# A nanobody interface with a DUF1292 domain-containing protein

The target, a DUF1292 domain-containing protein, had this sequence: MSVSIKEAAMRRDEEGSYVGKTVFELEGHKAGYEINFFSKKGKDWDYSLSFADEPGSEELFLELDARLEEDDELFDLLLDAALDAEQA

The starting binder, a 125-residue nanobody numbered sequentially along its chain, was: QVQLVESGGGSVQAGGSLRLSCAASGSISSINVMGWFRQAPGKEREGVAALRLAFERAYYADSVKGRFTVSLDNAKNTVYLQMNSLKPEDTALYYCAAMQFFRSFKNLLGNVDYWGQGTQVTVSA

Predicted starting complex, target first:
Amino acid sequence: MSVSIKEAAMRRDEEGSYVGKTVFELEGHKAGYEINFFSKKGKDWDYSLSFADEPGSEELFLELDARLEEDDELFDLLLDAALDAEQA
Amino acid sequence: QVQLVESGGGSVQAGGSLRLSCAASGSISSINVMGWFRQAPGKEREGVAALRLAFERAYYADSVKGRFTVSLDNAKNTVYLQMNSLKPEDTALYYCAAMQFFRSFKNLLGNVDYWGQGTQVTVSA
């Protein structure tokens, strides 16, 4: 599954936690996606997934959401894009 | 600010059923996942079930799969945990939790934004 990164960012919040974002597109998906990342110490990461602009297929969204939980290669690709965007 | 109020705990014999409720109120627009955790005496708190609210995608710990069902009443902002085929090992204090971010129960407690007070479930042999 080909992934196209459109935007990525990572910042530290007031408490020093990491808050990141990667906007991306997938081959075969008409809608774009935004994944938001959170980690208190930069070691254990959680996320929230949404459509980037216009809503797309609910079925494809749920399939992607399930993959993000189980497919570390996809998750790390998207997370690394956000981490690489951090200025430091 | 979000408040979570659990109810439905109690005592039941093994093989029985209970239904827990968790009503959410306050600034709930930022909440993307609600779930249930439990803690038995002398043990660490562990994830039981979680539900992504947008499309109601459910997650379960292996120990409860097939026996427990998490669901949402969107009109009441209330998440339920239907617990069937209860076993003595399910005895624990059950907490409702709410969070913006969630990947899996492997990252359990670090990113829970709000906790309920807990409701006791006791399963006797």
């Amino acid at each position: 599954m080909s992934v196209s990164i459109k935007e990525a960012a990572m910042r530290r919040d007031e408490e020093g936690s990491y808050v990141g974002k990667t906007v991306f597109e997938l081959e075969g998906h008409k809608a774009g996606y935004e994944i938001n990342f959170f980690s208190k110490k930069g070691k254990d990461w959680d996320y929230s997934l949404s459509f980037a602009d216009e809503p797309g297929s609910e079925e494809l969204f749920l399939e992607l959401d399930a993959r993000l939980e189980e497919d570390d290669e996809l998750f790390d690709l998207l997370l690394d894009a956000a981490l690489d965007a951090e200025q430091a | 600010q979000v408040q979570l109020v659990e109810s439905g705990g109690g005592s039941v014999q093994a093989g029985g059923s209970l239904r827990l409720s968790c009503a959410a109120s306050g600034s709930i627009s930022s909440i993307n996942v609600m779930g249930w955790f439990r803690q038995a005496p002398g043990k660490e708190r562990e994830g039981v079930a979680a539900l992504r609210l947008a499309f109601e995608r459910a997650y379960y710990a292996d120990s409860v799969k097939g026996r427990f069902t998490v669901s949402l009443d969107n009109a009441k902002n209330t998440v339920y945990l239907q617990m069937n085929s209860l076993k003595p090992e399910d005895t624990a204090l059950y907490y409702c939790a709410a969070m913006q971010f969630f990947r899996s129960f492997k990252n359990l407690l670090g990113n829970v934004d709000y906790w309920g007070q807990g409701t006791q479930v006791t399963v006797s042999a």

The site had an acidic helical face, running from the target's Glu58 to Phe75, beside strands carrying Asn36 to Phe38 and Asp46 to Ser48. The nanobody's CDR2 lay mainly against the helical face, while CDR3 followed the strands and reached across to Asp72. All structures and outcomes here are a model's predictions, plausible but untested by experiment. Each design was compared with the reference, the best design up to that point.

## Binder positions facing Glu69 and Asp46

The first design carried Ser104Thr in CDR3, and computed binding went down. The serine had only grazed the target's Glu69, and with threonine the model could not place the binder confidently. So marginal a contact does not explain the loss.

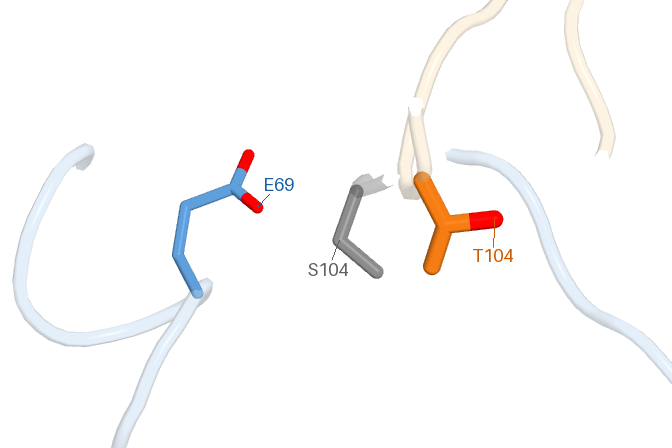
Ser104Thr near the target's Glu69, with the old side chain in gray, the new one in orange and target residues in blue. Here and below, any dashes link polar atoms that lie close in one sampled model; the text goes by what most predictions agree on, which may be fewer bonds.

With Arg57Tyr in CDR2, the modelled interaction got weaker. The arginine had rested on the target's Leu62 and Ala66 and formed salt bridges with Asp65 and Glu69. The variant had no reliable pose, perhaps because a bulky, neutral ring suited this acidic patch less well.

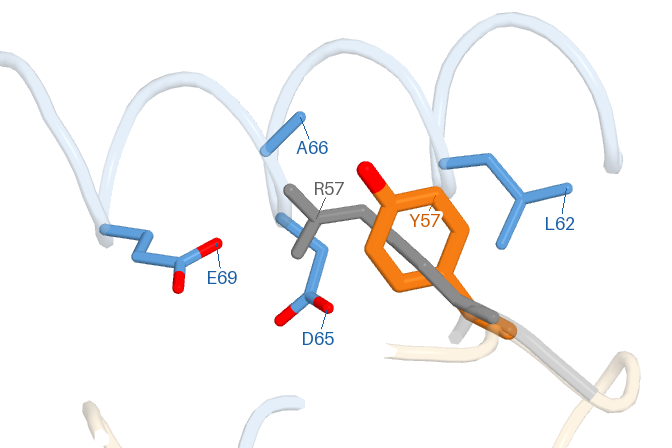
Arg57Tyr with the target's Leu62, Asp65, Ala66 and Glu69.

The next design combined Arg57His, Ala58Pro, Ser104Thr and Leu108Thr, and was a better predicted binder. His57 gave up the salt bridges but kept the packing on the target's Leu62 and Ala66 and hydrogen-bonded to Asp65. Thr108 hydrogen-bonded to the target's Asp46, where leucine had made no lasting contact. Position 58 stayed clear of the target, and Thr104 merely brushed Asp46. Elsewhere, the binder's Arg52 gained a hydrogen bond to the backbone of Tyr47, and its Asn107 settled against Asp44. No single edit can take the credit, and all four passed into the new reference, including the threonine that had been unfavorable alone.

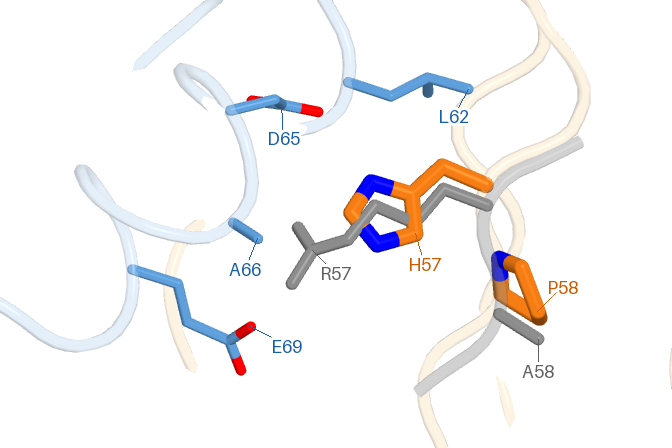
Arg57His and Ala58Pro with the target's Leu62, Asp65, Ala66 and Glu69.

Thr108Val made the modelled interface deteriorate, and the pose became uncertain. Valine has nearly the shape of threonine but lacks the hydroxyl that had bonded to the target's Asp46, which suggests that polarity was useful here.

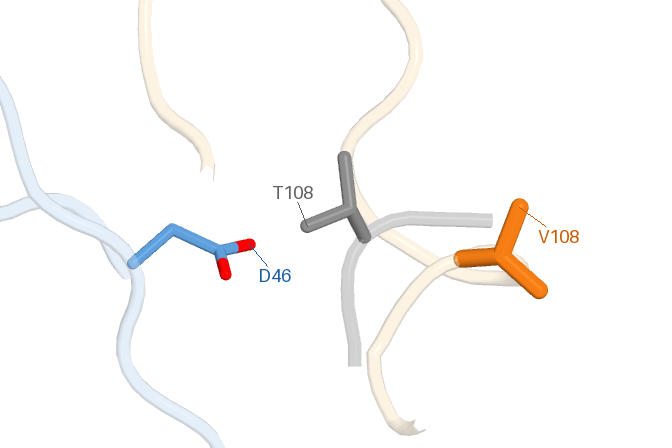
Thr108Val beside the target's Asp46.

## CDR2 between Tyr47 and the acidic helix

When Arg52Phe was introduced, computed binding went down sharply. Arg52 had packed on the target's Tyr47, hydrogen-bonded to its side chain and backbone, and formed a salt bridge with Asp65. A phenyl ring can pack but offers neither charge nor hydrogen-bond donors, the likely reason no convincing pose emerged.

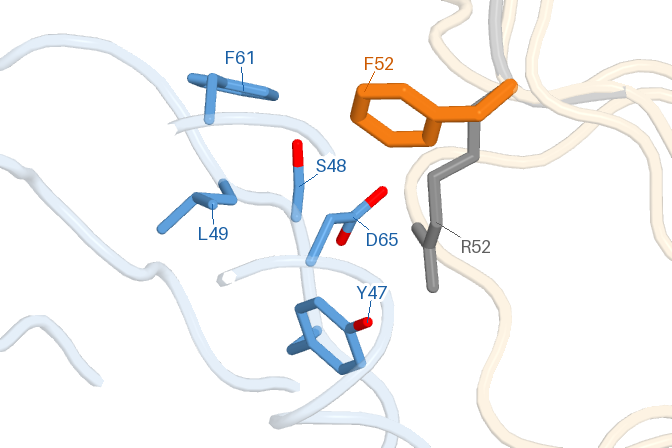
Arg52Phe laid onto the earlier design's pose, with the target's Tyr47, Ser48, Phe61 and Asp65.

Tyr59Ile made the modelled interaction much stronger. Both side chains packed on the target's Glu69, so the visible change lay in the binder's Arg52, which lost its bond to the Tyr47 backbone and gained a salt bridge with Glu69. The smaller isoleucine may have let arginine and glutamate approach each other. This design became the reference.

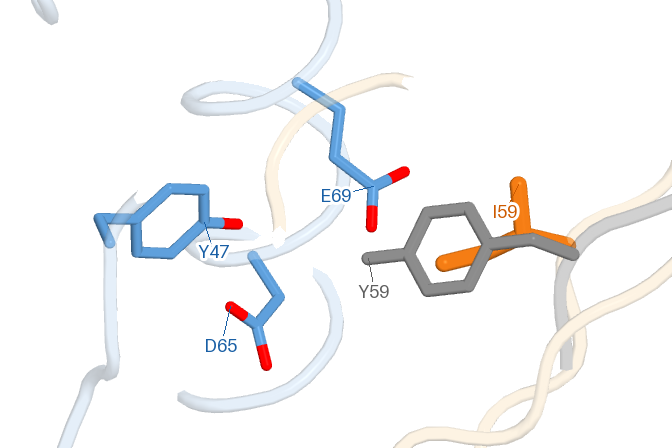
Tyr59Ile with the target's Tyr47, Asp65 and Glu69.

Arg52Phe, repeated on this background, gave a far poorer predicted binder that could not be docked with confidence. The arginine now paired with both Asp65 and Glu69 of the target while still bonding to Tyr47, and its removal presumably left those carboxylates without a positive partner.

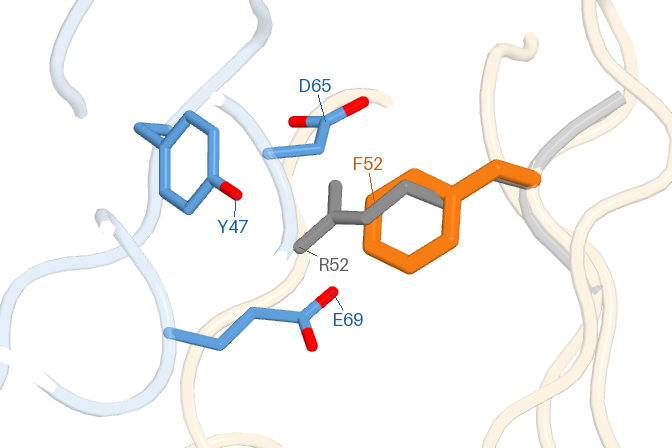
Arg52Phe laid onto the earlier design's pose, with the target's Tyr47, Asp65 and Glu69.

## CDR3 along the strands, with CDR1 and CDR2

Gln100Arg, Phe101Arg, Asn107Ser and Asn111Leu were made together, and the modelled interface deteriorated severely. Phe101 had covered the target's Asn36 to Phe38 and Asp46 to Ser48. Asn111 had packed on Phe38 and hydrogen-bonded to Asp46, Asn107 had lain against Asp44, and Gln100 had hardly reached the target. No dependable pose remained. Replacing the broadly packed ring with a charged chain is a plausible cause, though the edits cannot be separated.

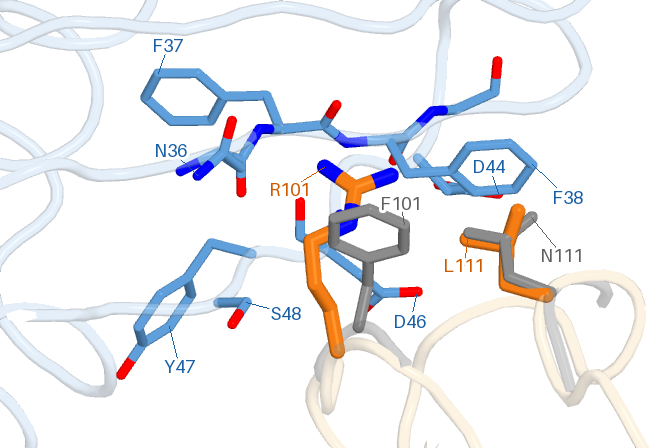
Phe101Arg and Asn111Leu laid onto the earlier design's pose, with the target's Asn36 to Ser39 and Asp46 to Ser48.

The single edit Arg103Asn made the modelled interaction much weaker and left the binder's placement unresolved. Arg103 had hydrogen-bonded through its backbone to the target's Asp46, while its side chain packed on Tyr47, Glu69 and Phe75, bonded to the Leu68 backbone and formed a salt bridge with Asp72. Asparagine is polar, but probably lacked the length and charge to span these partners.

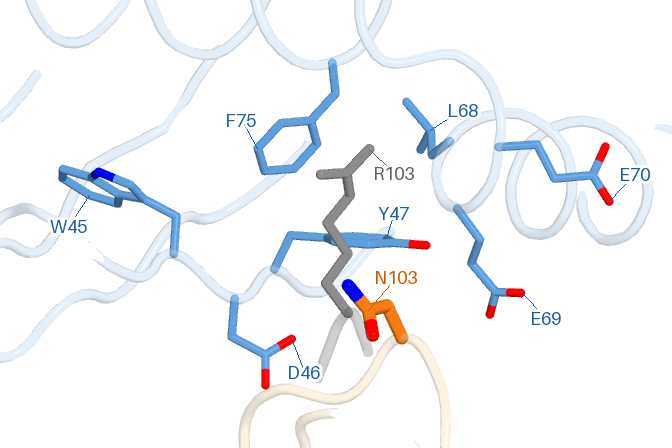
Arg103Asn with the target's Asp46, Tyr47, Leu68, Glu69 and Phe75.

Computed binding also fell steeply for a design with Arg52Leu, Phe101Trp, Phe102Tyr and Thr104Ile, which found no settled pose. Leucine could not supply the salt bridges of Arg52, and tryptophan enlarged the ring lying on the target's strands. Phe102 had paired backbone to backbone with the target's Tyr47, and Thr104 had been peripheral. Losing Arg52 may have been enough, so the result says little about the other edits.

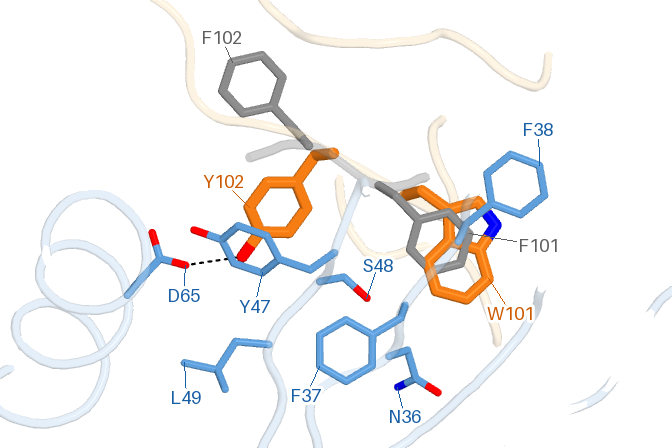
Phe101Trp and Phe102Tyr with the target's Asn36 to Phe38 and Tyr47 to Leu49.

Arg52Leu, Phe55Leu, Arg103Ala and Asn107Ser together produced a much poorer predicted binder, with no trustworthy pose. The design removed both arginines that paired with the target's acidic residues. It also shrank Phe55, which had packed on the target's Glu58, Phe61 and Leu62, and shortened the side chain next to Asp44. The lost charges are the likeliest explanation, although none of the edits was isolated.

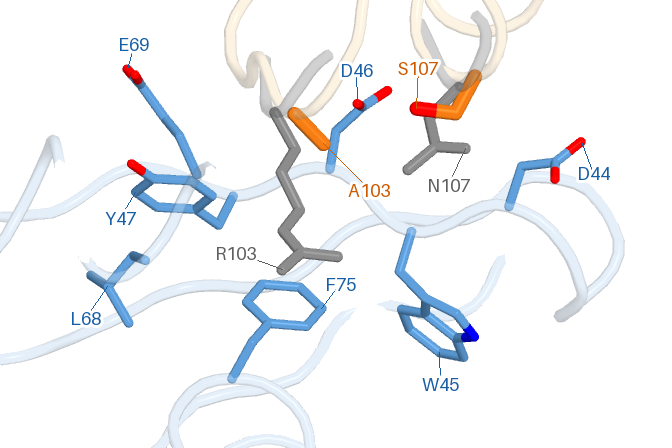
Arg103Ala and Asn107Ser laid onto the earlier design's pose, with the target's Asp44 to Tyr47, Leu68, Glu69 and Phe75.

Under Arg103Ile, the modelled interface deteriorated greatly and the pose was again in doubt. Isoleucine offered a hydrophobic surface for the target's Tyr47 and Phe75, but no side-chain bond to the Leu68 backbone or Asp72. Taken with the asparagine variant, this suggests that the position needed reach and positive charge beyond simple polarity or packing.

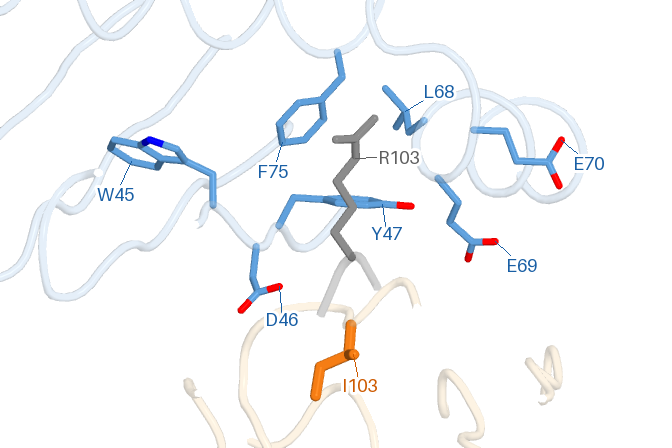
Arg103Ile laid onto the earlier design's pose, with the target's Tyr47, Leu68, Glu69 and Phe75.

A design bearing Asn32Thr, Arg52Glu, Phe55Tyr and Phe101Trp showed a large drop in computed binding, and the model settled on no clear arrangement. Asn32 in CDR1 had hydrogen-bonded to the target's Ser48, and both phenylalanines had been packing residues. Glu52 put a negative charge where arginine had faced the target's Asp65 and Glu69. Repulsion there is a reasonable inference, but the other edits may have contributed.

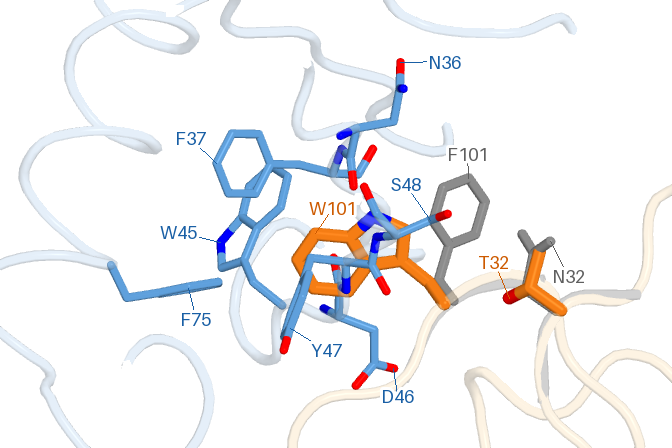
Phe101Trp and Asn32Thr laid onto the earlier design's pose, with the target's Asn36, Phe37 and Trp45 to Ser48.

With Phe102Lys, the modelled interaction got far weaker, and no credible pose was obtained. The phenylalanine's only steady contact had been its backbone hydrogen bond with the target's Tyr47, which lysine could in principle also make. The contacts therefore do not explain the result, though an added positive charge was evidently no guarantee of gain on this acidic target.

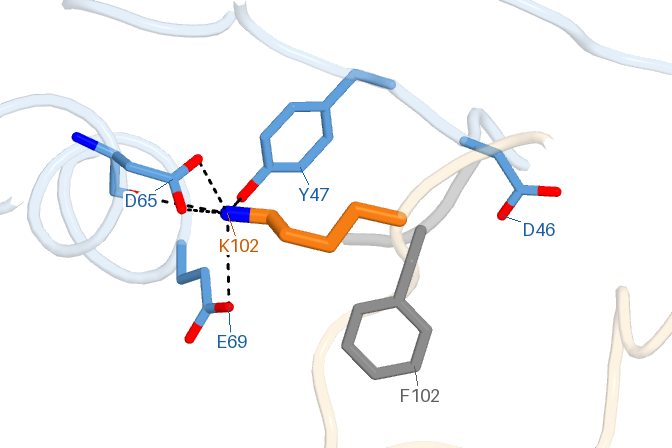
Phe102Lys with the target's Asp46, Tyr47, Asp65 and Glu69.

Phe102Ile left computed binding essentially unchanged. The backbone bond with the target's Tyr47 persisted. The binder's Arg52 and His57 gained packing on Glu69 and Asp65 respectively, while its Phe101 lost touch with Phe37 and its Thr108 stopped packing on Asp46. Since isoleucine was tolerated and lysine was not, a hydrophobic side chain, aromatic or otherwise, may help hold this stretch of CDR3 in shape. The reference kept Phe102.

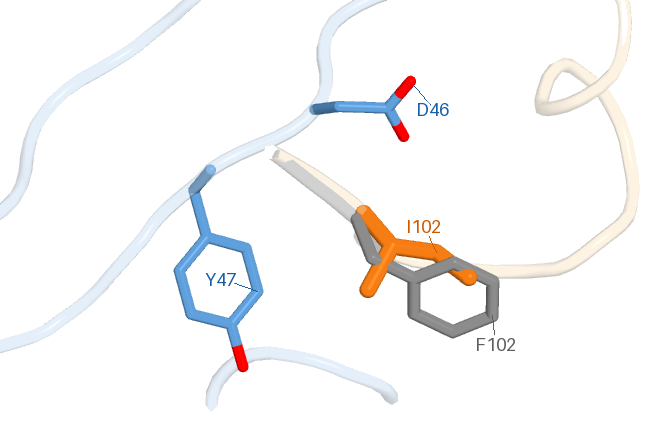
Phe102Ile with the target's Asp46 and Tyr47.

## The rim and the center of the site

The modelled interface improved with Leu109Asp. Leucine had made no persistent contact, whereas the aspartate packed against the target's Asp44, bringing like charges close together. The binder's His57 gained a hydrogen bond to Glu69, and Thr104 packed on the same residue. Meanwhile, Asn32 lost its bond to the target's Ser48, and Thr108 lost its hold on Asp46. The aspartate's own contact does not account for the gain, which may have come from a rearranged loop. The edit was carried into the reference.

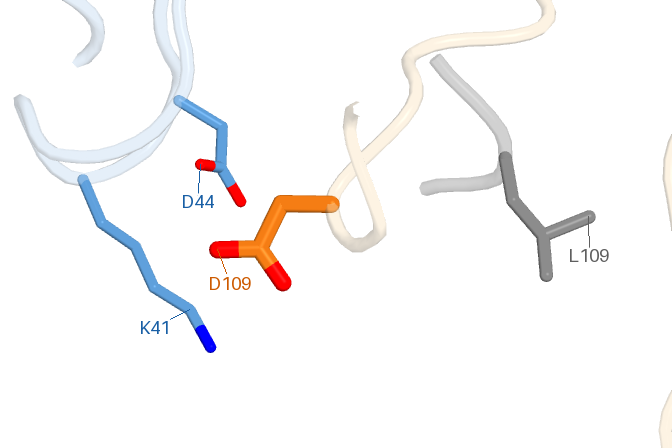
Leu109Asp near the target's Lys41 and Asp44, with the old binder laid onto the new pose.

After Asn32Gln, the modelled interaction stayed about the same. Asparagine by now only skimmed the target's Ser48, and the longer glutamine did no more. The reference retained Asn32.

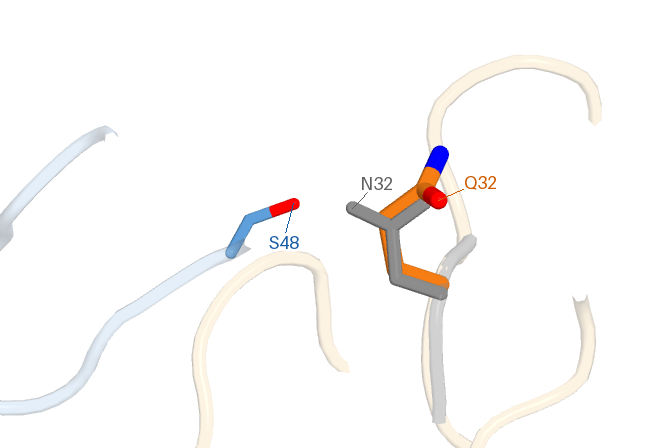
Asn32Gln beside the target's Ser48.

Combining Arg52Ser, Phe55Leu, Phe102Tyr and Arg103Gly gave a far poorer predicted binder, without a well-defined pose. Serine and glycine could not replace the arginines' salt bridges to the target's Asp65, Glu69 and Asp72. Phe55 had by then extended its packing to the target's Phe51, and Phe102 had still paired with the Tyr47 backbone. The outcome agreed with the single edits at positions 52 and 103, and left the separate effects of Leu55 and Tyr102 unknown.

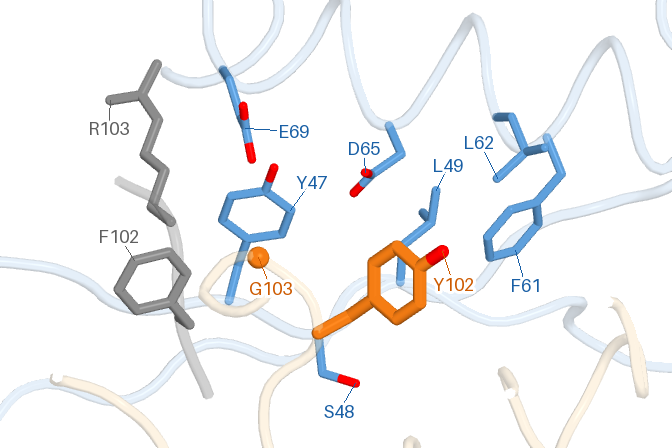
Arg103Gly and Phe102Tyr with the target's Tyr47 to Leu49, Phe61, Leu62, Asp65 and Glu69.

## What the target wants from a binder

The best design overall carried Arg57His, Ala58Pro, Tyr59Ile, Ser104Thr, Leu108Thr and Leu109Asp. It had a confidently modelled interface and was a much better predicted binder than the starting nanobody.

Its sequence was: QVQLVESGGGSVQAGGSLRLSCAASGSISSINVMGWFRQAPGKEREGVAALRLAFEHPIYADSVKGRFTVSLDNAKNTVYLQMNSLKPEDTALYYCAAMQFFRTFKNTDGNVDYWGQGTQVTVSA

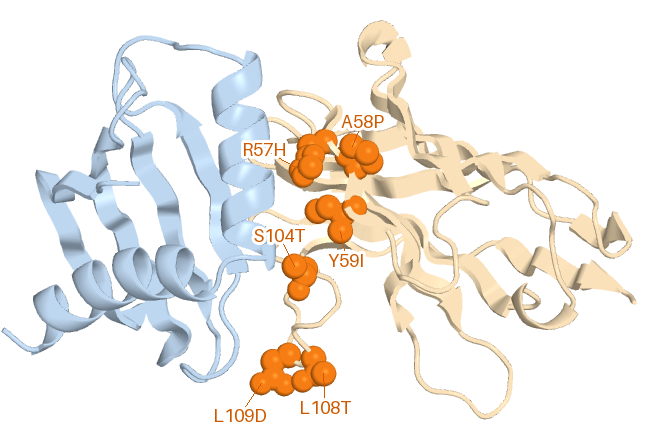
The whole final complex, with the target in pale blue, the binder in pale orange and side chains that differ from the start as orange spheres.

Above all, the predictions favored two arginines in the binder. Arg52 linked the target's Tyr47 to Asp65 and Glu69, and Arg103 reached past Tyr47 and Phe75 to the Leu68 backbone and Asp72. Both combined a long, packing side chain with a charged, hydrogen-bonding tip. Phe101 covered the target's strands, and Phe55 lay on its Phe51, Glu58, Phe61 and Leu62. These rings seem worth keeping, although neither was edited alone. Position 102 paired with the Tyr47 backbone and accepted hydrophobic phenylalanine or isoleucine.

Around this core, the predictions favored isoleucine over tyrosine at binder position 59 and accommodated histidine at 57, both next to the target's Glu69. The end of CDR3 suited small polar side chains. In the best design, Asn107 hydrogen-bonded to the target's Asp46 and Trp45 backbone, Thr108 bonded to Asp44, and Asp109 was preferred to leucine despite the neighboring negative charge. Binder position 32 accepted either amide side chain.

The predictions argued against replacing either core arginine, and against lysine at binder position 102, tyrosine at 57 and valine at 108. They favored positive charge where it could reach particular carboxylates of the target, with hydrophobic packing alongside and a polar rim.